Fitting a nanobody to a DUF4397 domain-containing protein

A phenylalanine stood out from the strands of the target, a DUF4397 domain-containing protein, offering its aromatic ring to a nanobody (VHH) of 120 residues. The surrounding site was mostly strand surface, with a mixture of polar and hydrophobic side chains and a few loop residues.

Target sequence: MKSVKASLFIGLMLFFFASCNKPDSGASEPYPKQVNITYRVSSTMTNSLGLITYDNETGGQSSVSNPALPYSKTITKTVDKYDIITLGYFVNPAQTVKLEIVVDNQVVKSQVYTVPNAAMSYTFQ

Starting nanobody: QVQLVETGGGLVQAGGSLRLSCAASGNTSGIYLMGWFRQAPGKQRELVAAITRRGNPYYADSVKGRFTISRDNTKGSVYLQMNSLKPEDTAVYYCAANSIGPSDNSRSYWGRGTQVTVSS

The predicted pose of the binder on its target:
Amino acid sequence: MKSVKASLFIGLMLFFFASCNKPDSGASEPYPKQVNITYRVSSTMTNSLGLITYDNETGGQSSVSNPALPYSKTITKTVDKYDIITLGYFVNPAQTVKLEIVVDNQVVKSQVYTVPNAAMSYTFQ
Amino acid sequence: QVQLVETGGGLVQAGGSLRLSCAASGNTSGIYLMGWFRQAPGKQRELVAAITRRGNPYYADSVKGRFTISRDNTKGSVYLQMNSLKPEDTAVYYCAANSIGPSDNSRSYWGRGTQVTVSS
């Protein structure tokens, strides 16, 4: 009698766990996960003297001096929920600059700036 | 908000040196990039040097080898050591910073500037 009730409870828990463990069809992979991050920078001018900075795959910051525009850099990084990645620039002269962060081929942040320096971030949800 | 205050400008002979300091105050936790711009009379403001939070420097070609930027994140300060100064370096020097707020919007902050005059 006791083993039958315990077996039914275990069976319901296993069925319930199997149903609850099913990933949402529209949701991203659970954390921690490996993602491809593309940093993109474009401008109304092609001859830009300045600096691009971004968070790299090792947890540090990388810089590119006097990059050719449009600029694109793809990294592969393992991320946790609420990790922050940042993309920034300084340019001379002041110009219209577009910054984009792309995660697994989806643009997650896109901003247009008209100031000589700006930065933006994306926080993994 | 962030306020930036420059010090260390002045009059110096060509070949001399000056050290500029910029102190950031207010809510400085969001500051990402800091740097120095300069503006000579009748000219556009130009980027001189910049430094990332982790200390990676950038220099305009006109100042490479003569100027050194450094940053103290504990004090919220940025410094510009200017050696081998030339009359062409005469300008108002502005400290600049950008920050990223809770909504991930960038803000730009500027100091009032400090005059550097290099006489021949």

All structures and outcomes here were computed, and none rests on a measured affinity. Residues are numbered sequentially along each chain, without an antibody numbering scheme.

In the starting model, that phenylalanine, target Phe90, met binder Leu33 from CDR1, Ala50 from CDR2, and Phe37 and Leu47 from the framework. CDR1 and CDR2 also covered target Thr53 and Gln61, while CDR3 lay along target Asn117 to Ser121. Each variant made one swap in the baseline, meaning the best design so far, and was compared with it.

The first variant was Gly35Ala in CDR1, where the glycine only grazed target Phe90. Predicted binding was reduced. The variant could not be placed reliably on the target, so its contacts were unknown, but there may have been too little room near the ring even for a methyl group.

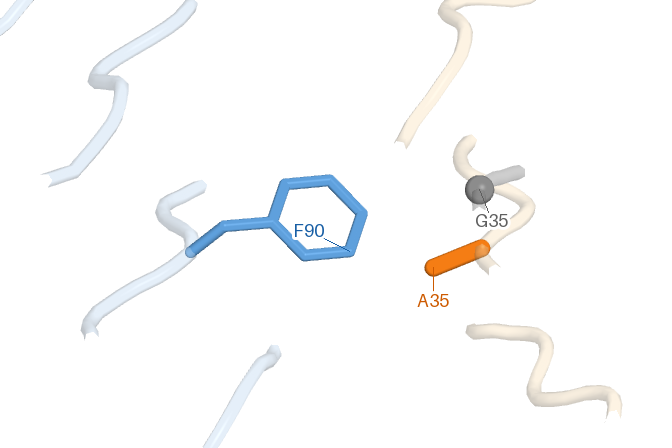
Gly35Ala is shown beside target Phe90, with the old residue in gray, the new one in orange and the target in blue. Only one of the repeated predictions is pictured each time, with dashes for its possible hydrogen bonds; a bond that most other predictions lack is treated as absent in the text.

Asn98Tyr replaced a CDR3 asparagine that rested against target Ala118 and hydrogen-bonded to its backbone. The swap greatly reduced predicted binding and left no dependable model of the complex. A short amide suits a close approach to a backbone, and the bulky tyrosine ring probably could not fit the same space.

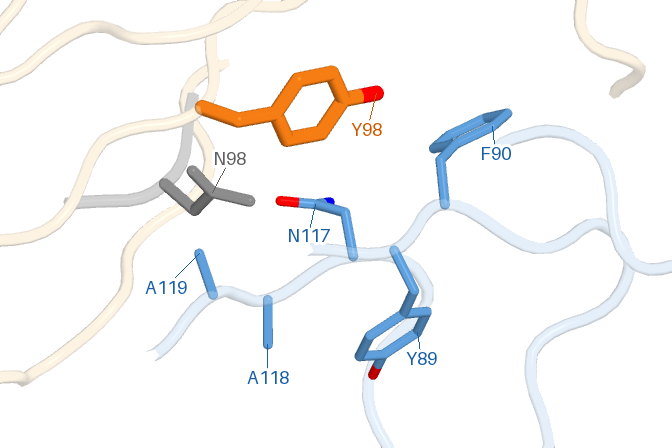
Asn98Tyr is shown with target Tyr89, Phe90 and Asn117 to Ala119.

Farther along CDR3, Ser108Gly removed a side chain that hydrogen-bonded to the backbone of target Asn117. Predicted binding was reduced, again without a trustworthy bound arrangement. Loss of the hydroxyl was a plausible cause, perhaps compounded by the flexibility of glycine.

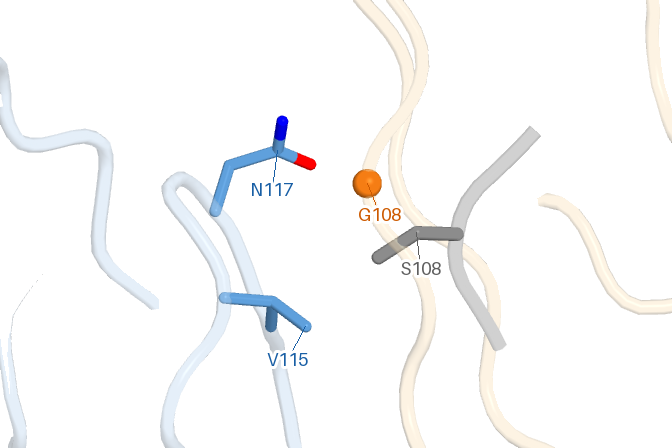
Ser108Gly appears beside target Val115 and Asn117.

In CDR2, Thr52Ser took a methyl group from a residue that sat against target Thr53. Predicted binding was greatly improved, and this variant became the baseline. The serine only brushed target Thr53, Gln61 and Ser63, but binder Tyr32 changed partners. It left target Gln61, formed hydrogen bonds to Thr86 and the Thr53 backbone, and settled against Gly88. The smaller residue may therefore have helped indirectly, by letting the neighbouring loop seat better.

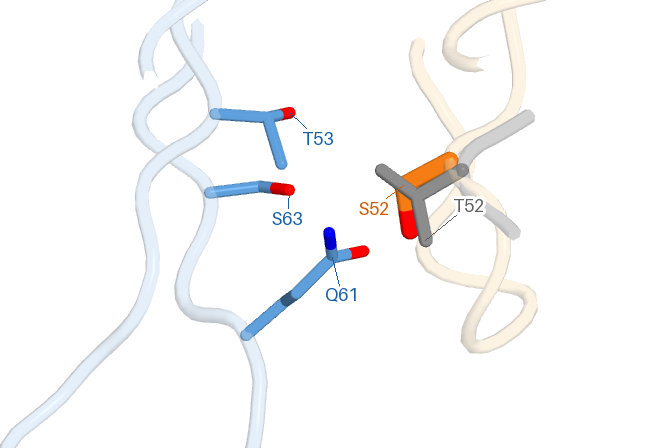
Thr52Ser is shown among target Thr53, Gln61 and Ser63.

With Ser52 in place, Ser99Val altered a CDR3 serine in light contact with target Ala119. There was a large reduction in predicted binding. Valine found no lasting partner on the target, and although CDR3 gained hydrogen bonds elsewhere, binder Tyr32 lost its bond to Thr86 and its packing against Gly88. The branched side chain may have disturbed how the loops sat together.

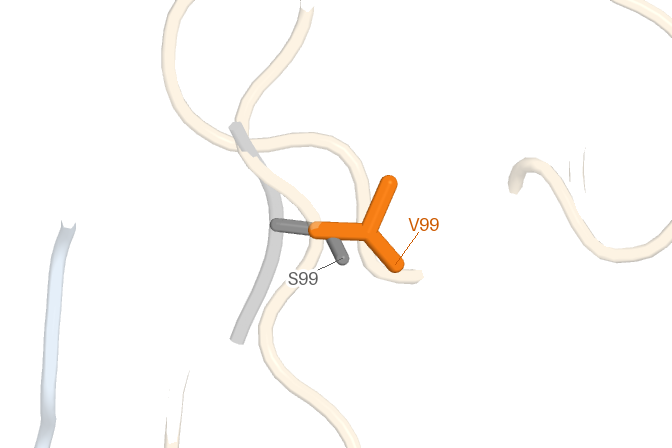
Ser99Val is shown with no target residue near enough to draw.

Ser99Met put a longer, unbranched side chain in place of the same serine beside target Ala119. Predicted binding was again greatly reduced. Methionine merely skimmed Ala119, while binder Tyr32 lost its Thr53 backbone bond and Gly88 contact, and binder Phe37 came away from target Pro116. Branching alone could not explain both results, which suggested that position 99 needed to be small or polar.

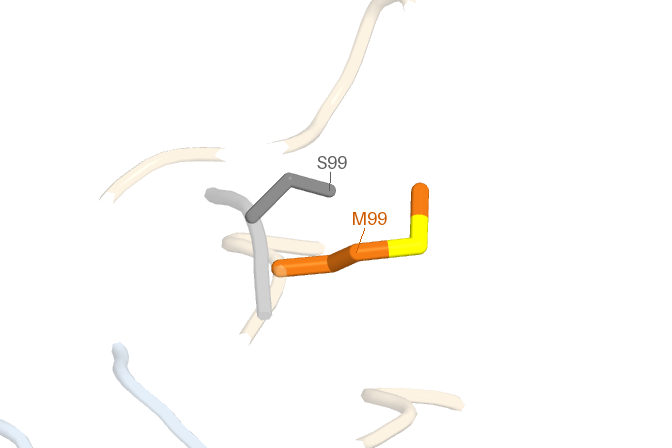
Ser99Met is shown, with the target too distant to be drawn.

Ser108Pro returned to the serine that bonded to the backbone of target Asn117. This swap reduced predicted binding. Proline leaned against target Val115, but the hydrogen bond was gone. Glycine and proline have opposite effects on backbone flexibility, so the missing hydroxyl was the simplest explanation for their shared outcome.

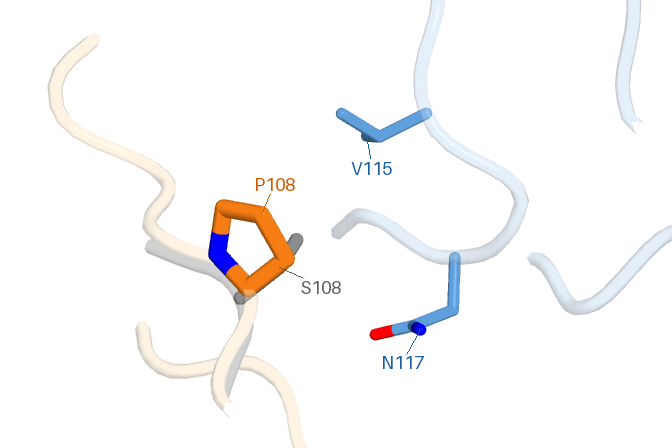
Ser108Pro appears with target Val115 and Asn117.

At the base of CDR3, Ala96Pro changed an alanine that touched target Phe90. Predicted binding was sharply reduced. Proline gave up that contact and only grazed Asn117. Binder Ser106 lost its packing against target Tyr113, Ser108 lost its bond to the Asn117 backbone, and Tyr32 rearranged. Because proline restricts the backbone and lacks an amide hydrogen, it probably distorted the start of the loop.

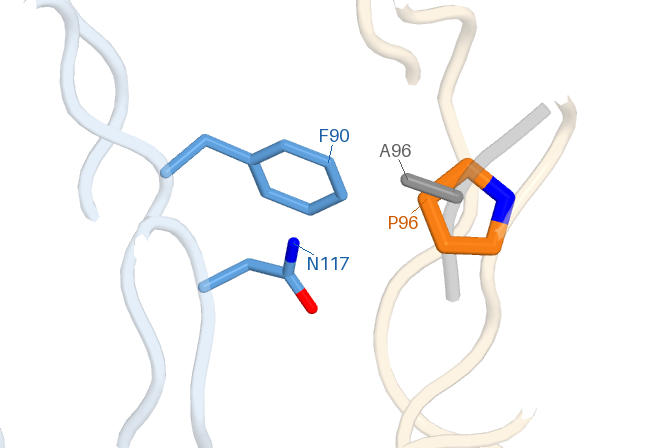
Ala96Pro is shown with target Phe90 and Asn117.

Leu33Tyr introduced an aromatic ring where the CDR1 leucine lay against target Thr53, Gly88, Tyr89 and Phe90. The variant had greatly reduced predicted binding and no reliable placement. A glycine in a strand leaves a shallow hollow that an aliphatic chain can fill, and tyrosine was probably too large and rigid for this one.

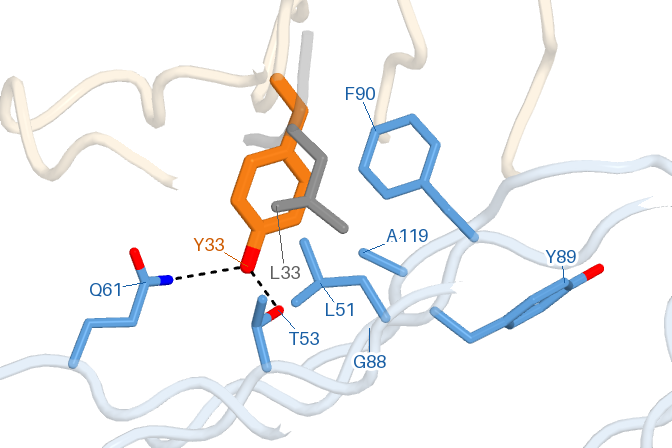
Leu33Tyr is shown amid target residues including Leu51, Thr53, Gly88, Tyr89 and Phe90.

Asn56Lys lengthened and charged a CDR2 residue that rested on target Ser63. Predicted binding was reduced by a wide margin. Lysine kept only a faint contact with Ser63, and the backbone of binder Leu47 lost its hydrogen bond to target Asn92, although Tyr32 gained one to Gln61. The compact, neutral amide seemed a better match for this polar patch.

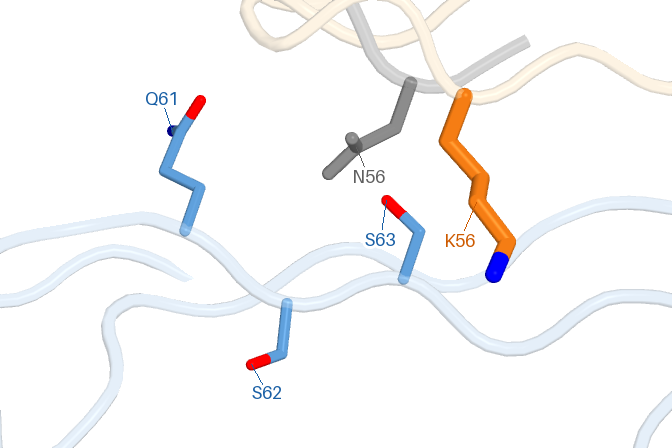
Asn56Lys appears beside target Gln61, Ser62 and Ser63.

Tyr32Phe removed the hydroxyl from the CDR1 tyrosine, which hydrogen-bonded to target Thr86 and the Thr53 backbone and lay over Thr53, Thr86, Leu87, Gly88 and Ala119. Predicted binding was reduced. Phenylalanine preserved much of the packing but could make neither bond, and new bonds from CDR2 to target Gln61 apparently did not compensate. The hydroxyl likely helped anchor the ring on this partly polar surface.

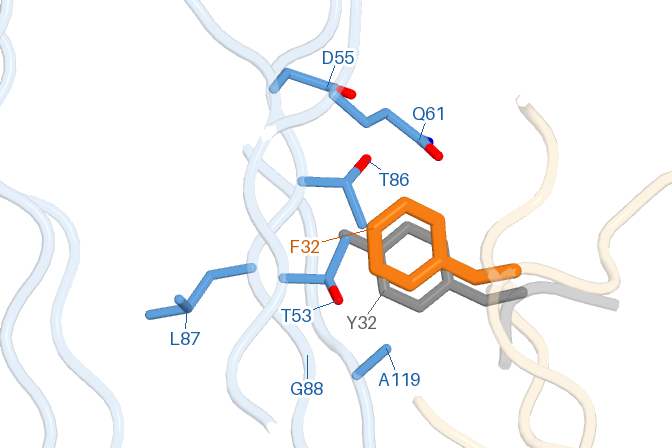
Tyr32Phe is shown with target residues including Thr53, Gln61, Thr86, Gly88 and Ala119.

Asn56Val exchanged the asparagine on target Ser63 for a small hydrophobic residue. The result was reduced predicted binding. Valine made only glancing contact with Gln61 and Ser63, and binder Leu47 lost its hold on target Asn92. Since both lysine and valine loosened the Ser63 contact and cost the Asn92 bond, asparagine may have helped position this whole side of the nanobody.

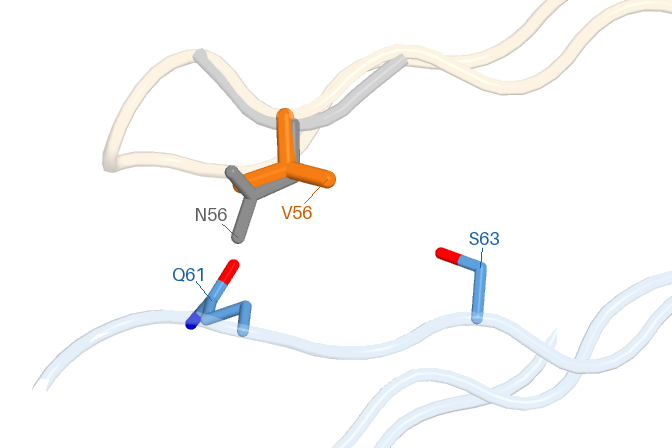
Asn56Val is shown near target Gln61 and Ser63, with the old binder laid onto the new pose.

Arg53Tyr changed a CDR2 arginine that scarcely reached target Gln61. Predicted binding was reduced. Tyrosine touched Gln61 just as lightly, and binder Ala96 lost its packing against target Phe90. The local contacts did not explain the result.

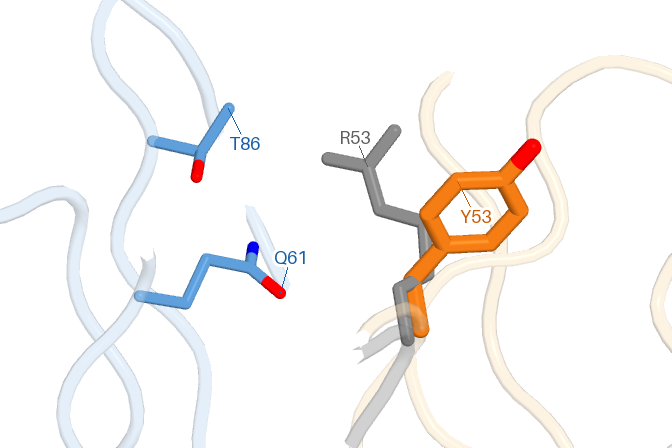
Arg53Tyr appears with target Gln61 and Thr86.

Ser103Asp added a negative charge at a CDR3 position with no persistent target contact. Predicted binding was improved, and the swap joined Ser52 in the baseline. Aspartate only brushed target Lys109, but its neighbours engaged more fully. Binder Asp104 gained a backbone-to-backbone hydrogen bond with target Ser121 and a bond to Thr123, and binder Asn105 bonded to Lys109. Attraction to the positive lysine may have drawn the loop into register.

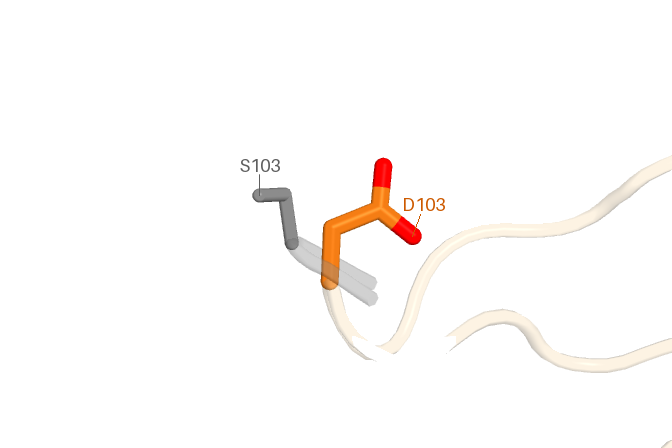
Ser103Asp is shown without target residues, none being close enough to draw.

Ile100Val shortened a CDR3 side chain that lay across target Thr86, Ala119, Met120 and Ser121. Predicted binding was essentially unchanged, and the baseline kept isoleucine. Valine lost Thr86 but held the stretch from Ala119 to Ser121, while binder Tyr32 adjusted its hydrogen bonds. Either branched hydrophobic residue appeared adequate here.

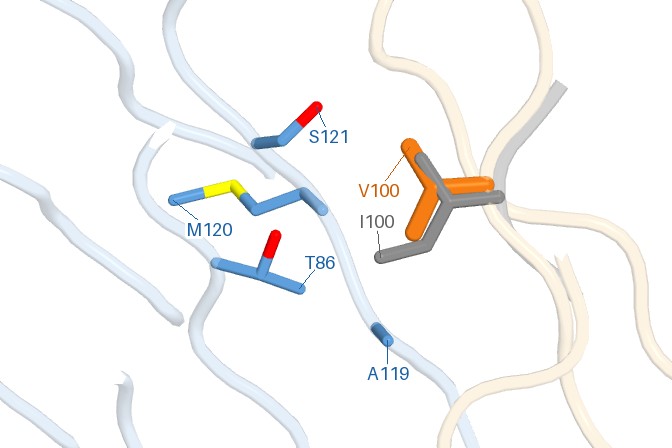
Ile100Val is shown against target Thr86, Ala119, Met120 and Ser121.

Asn105Asp turned the amide that hydrogen-bonded to target Lys109 into a carboxylate. This greatly reduced predicted binding. No salt bridge appeared: the aspartate had no stable target contact, and binder Tyr58 also lost touch with target Asn66. Following Asp103 and Asp104, another negative charge may have reshaped the loop through repulsion. A nearby lysine was evidently no guarantee that an acid would help.

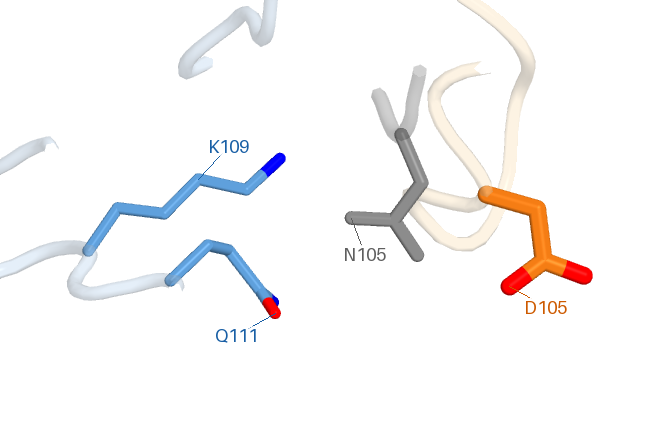
Asn105Asp appears with target Lys109 and Gln111.

Leu33Met put an unbranched chain in place of the leucine that contacted target Thr53, Gly88, Tyr89 and Phe90. Predicted binding was improved, and the swap was carried forward. Methionine kept those partners and also reached Leu51, while binder Ser52 came to rest against target Thr53. Its flexible chain probably followed the shallow surface in a way that the tyrosine ring could not.

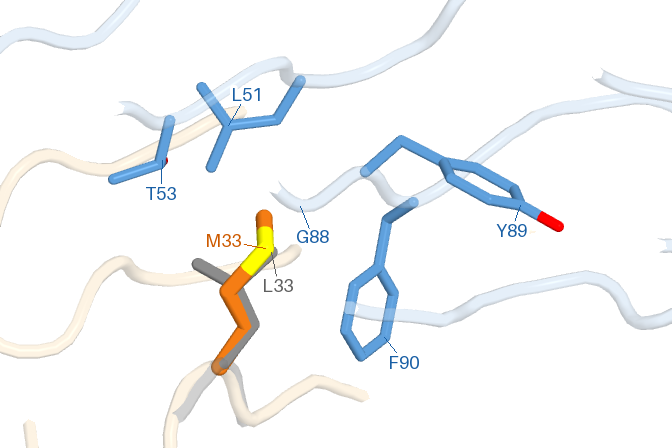
Leu33Met is shown among target Leu51, Thr53, Gly88, Tyr89 and Phe90.

The best design overall combined Leu33Met, Thr52Ser and Ser103Asp. Its predicted binding was greatly improved over the start, and its interface was modelled with confidence.

Final nanobody: QVQLVETGGGLVQAGGSLRLSCAASGNTSGIYMMGWFRQAPGKQRELVAAISRRGNPYYADSVKGRFTISRDNTKGSVYLQMNSLKPEDTAVYYCAANSIGPDDNSRSYWGRGTQVTVSS

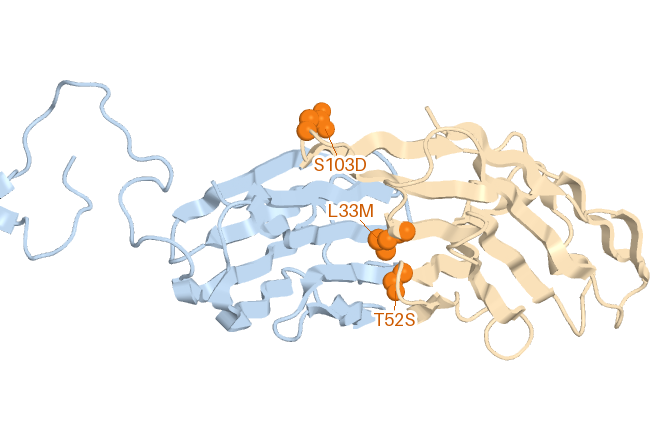
The whole final complex is shown with the target in pale blue, the binder in pale orange and the side chains that differ from the start as orange spheres.

Against this target, the predictions favored a close hydrophobic fit around Phe90, supplied by binder Met33, Phe37, Leu47, Ala50 and Ala96, with glycine retained at 35. Position 33 did best with a long, flexible side chain. On the more polar surface around target Thr53, Ser63 and Thr86, they favored tyrosine with its hydroxyl at binder position 32, a small serine at 52 and asparagine at 56. Arginine was preferred to tyrosine at binder position 53, for no clear reason.

Along target Asn117 to Thr123, the predictions favored hydrogen bonds from binder Asn98, Asp104, Ser106 and Ser108, many of them to the target backbone, with isoleucine or valine at 100 for packing. Near target Lys109, they preferred an acid at binder position 103 and a neutral amide at 105. The swaps to avoid were tyrosine at 33 or 98, larger hydrophobic residues at 99, proline at 96, lysine or valine at 56, loss of the hydroxyl at 32 or 108, and a third consecutive aspartate at 105.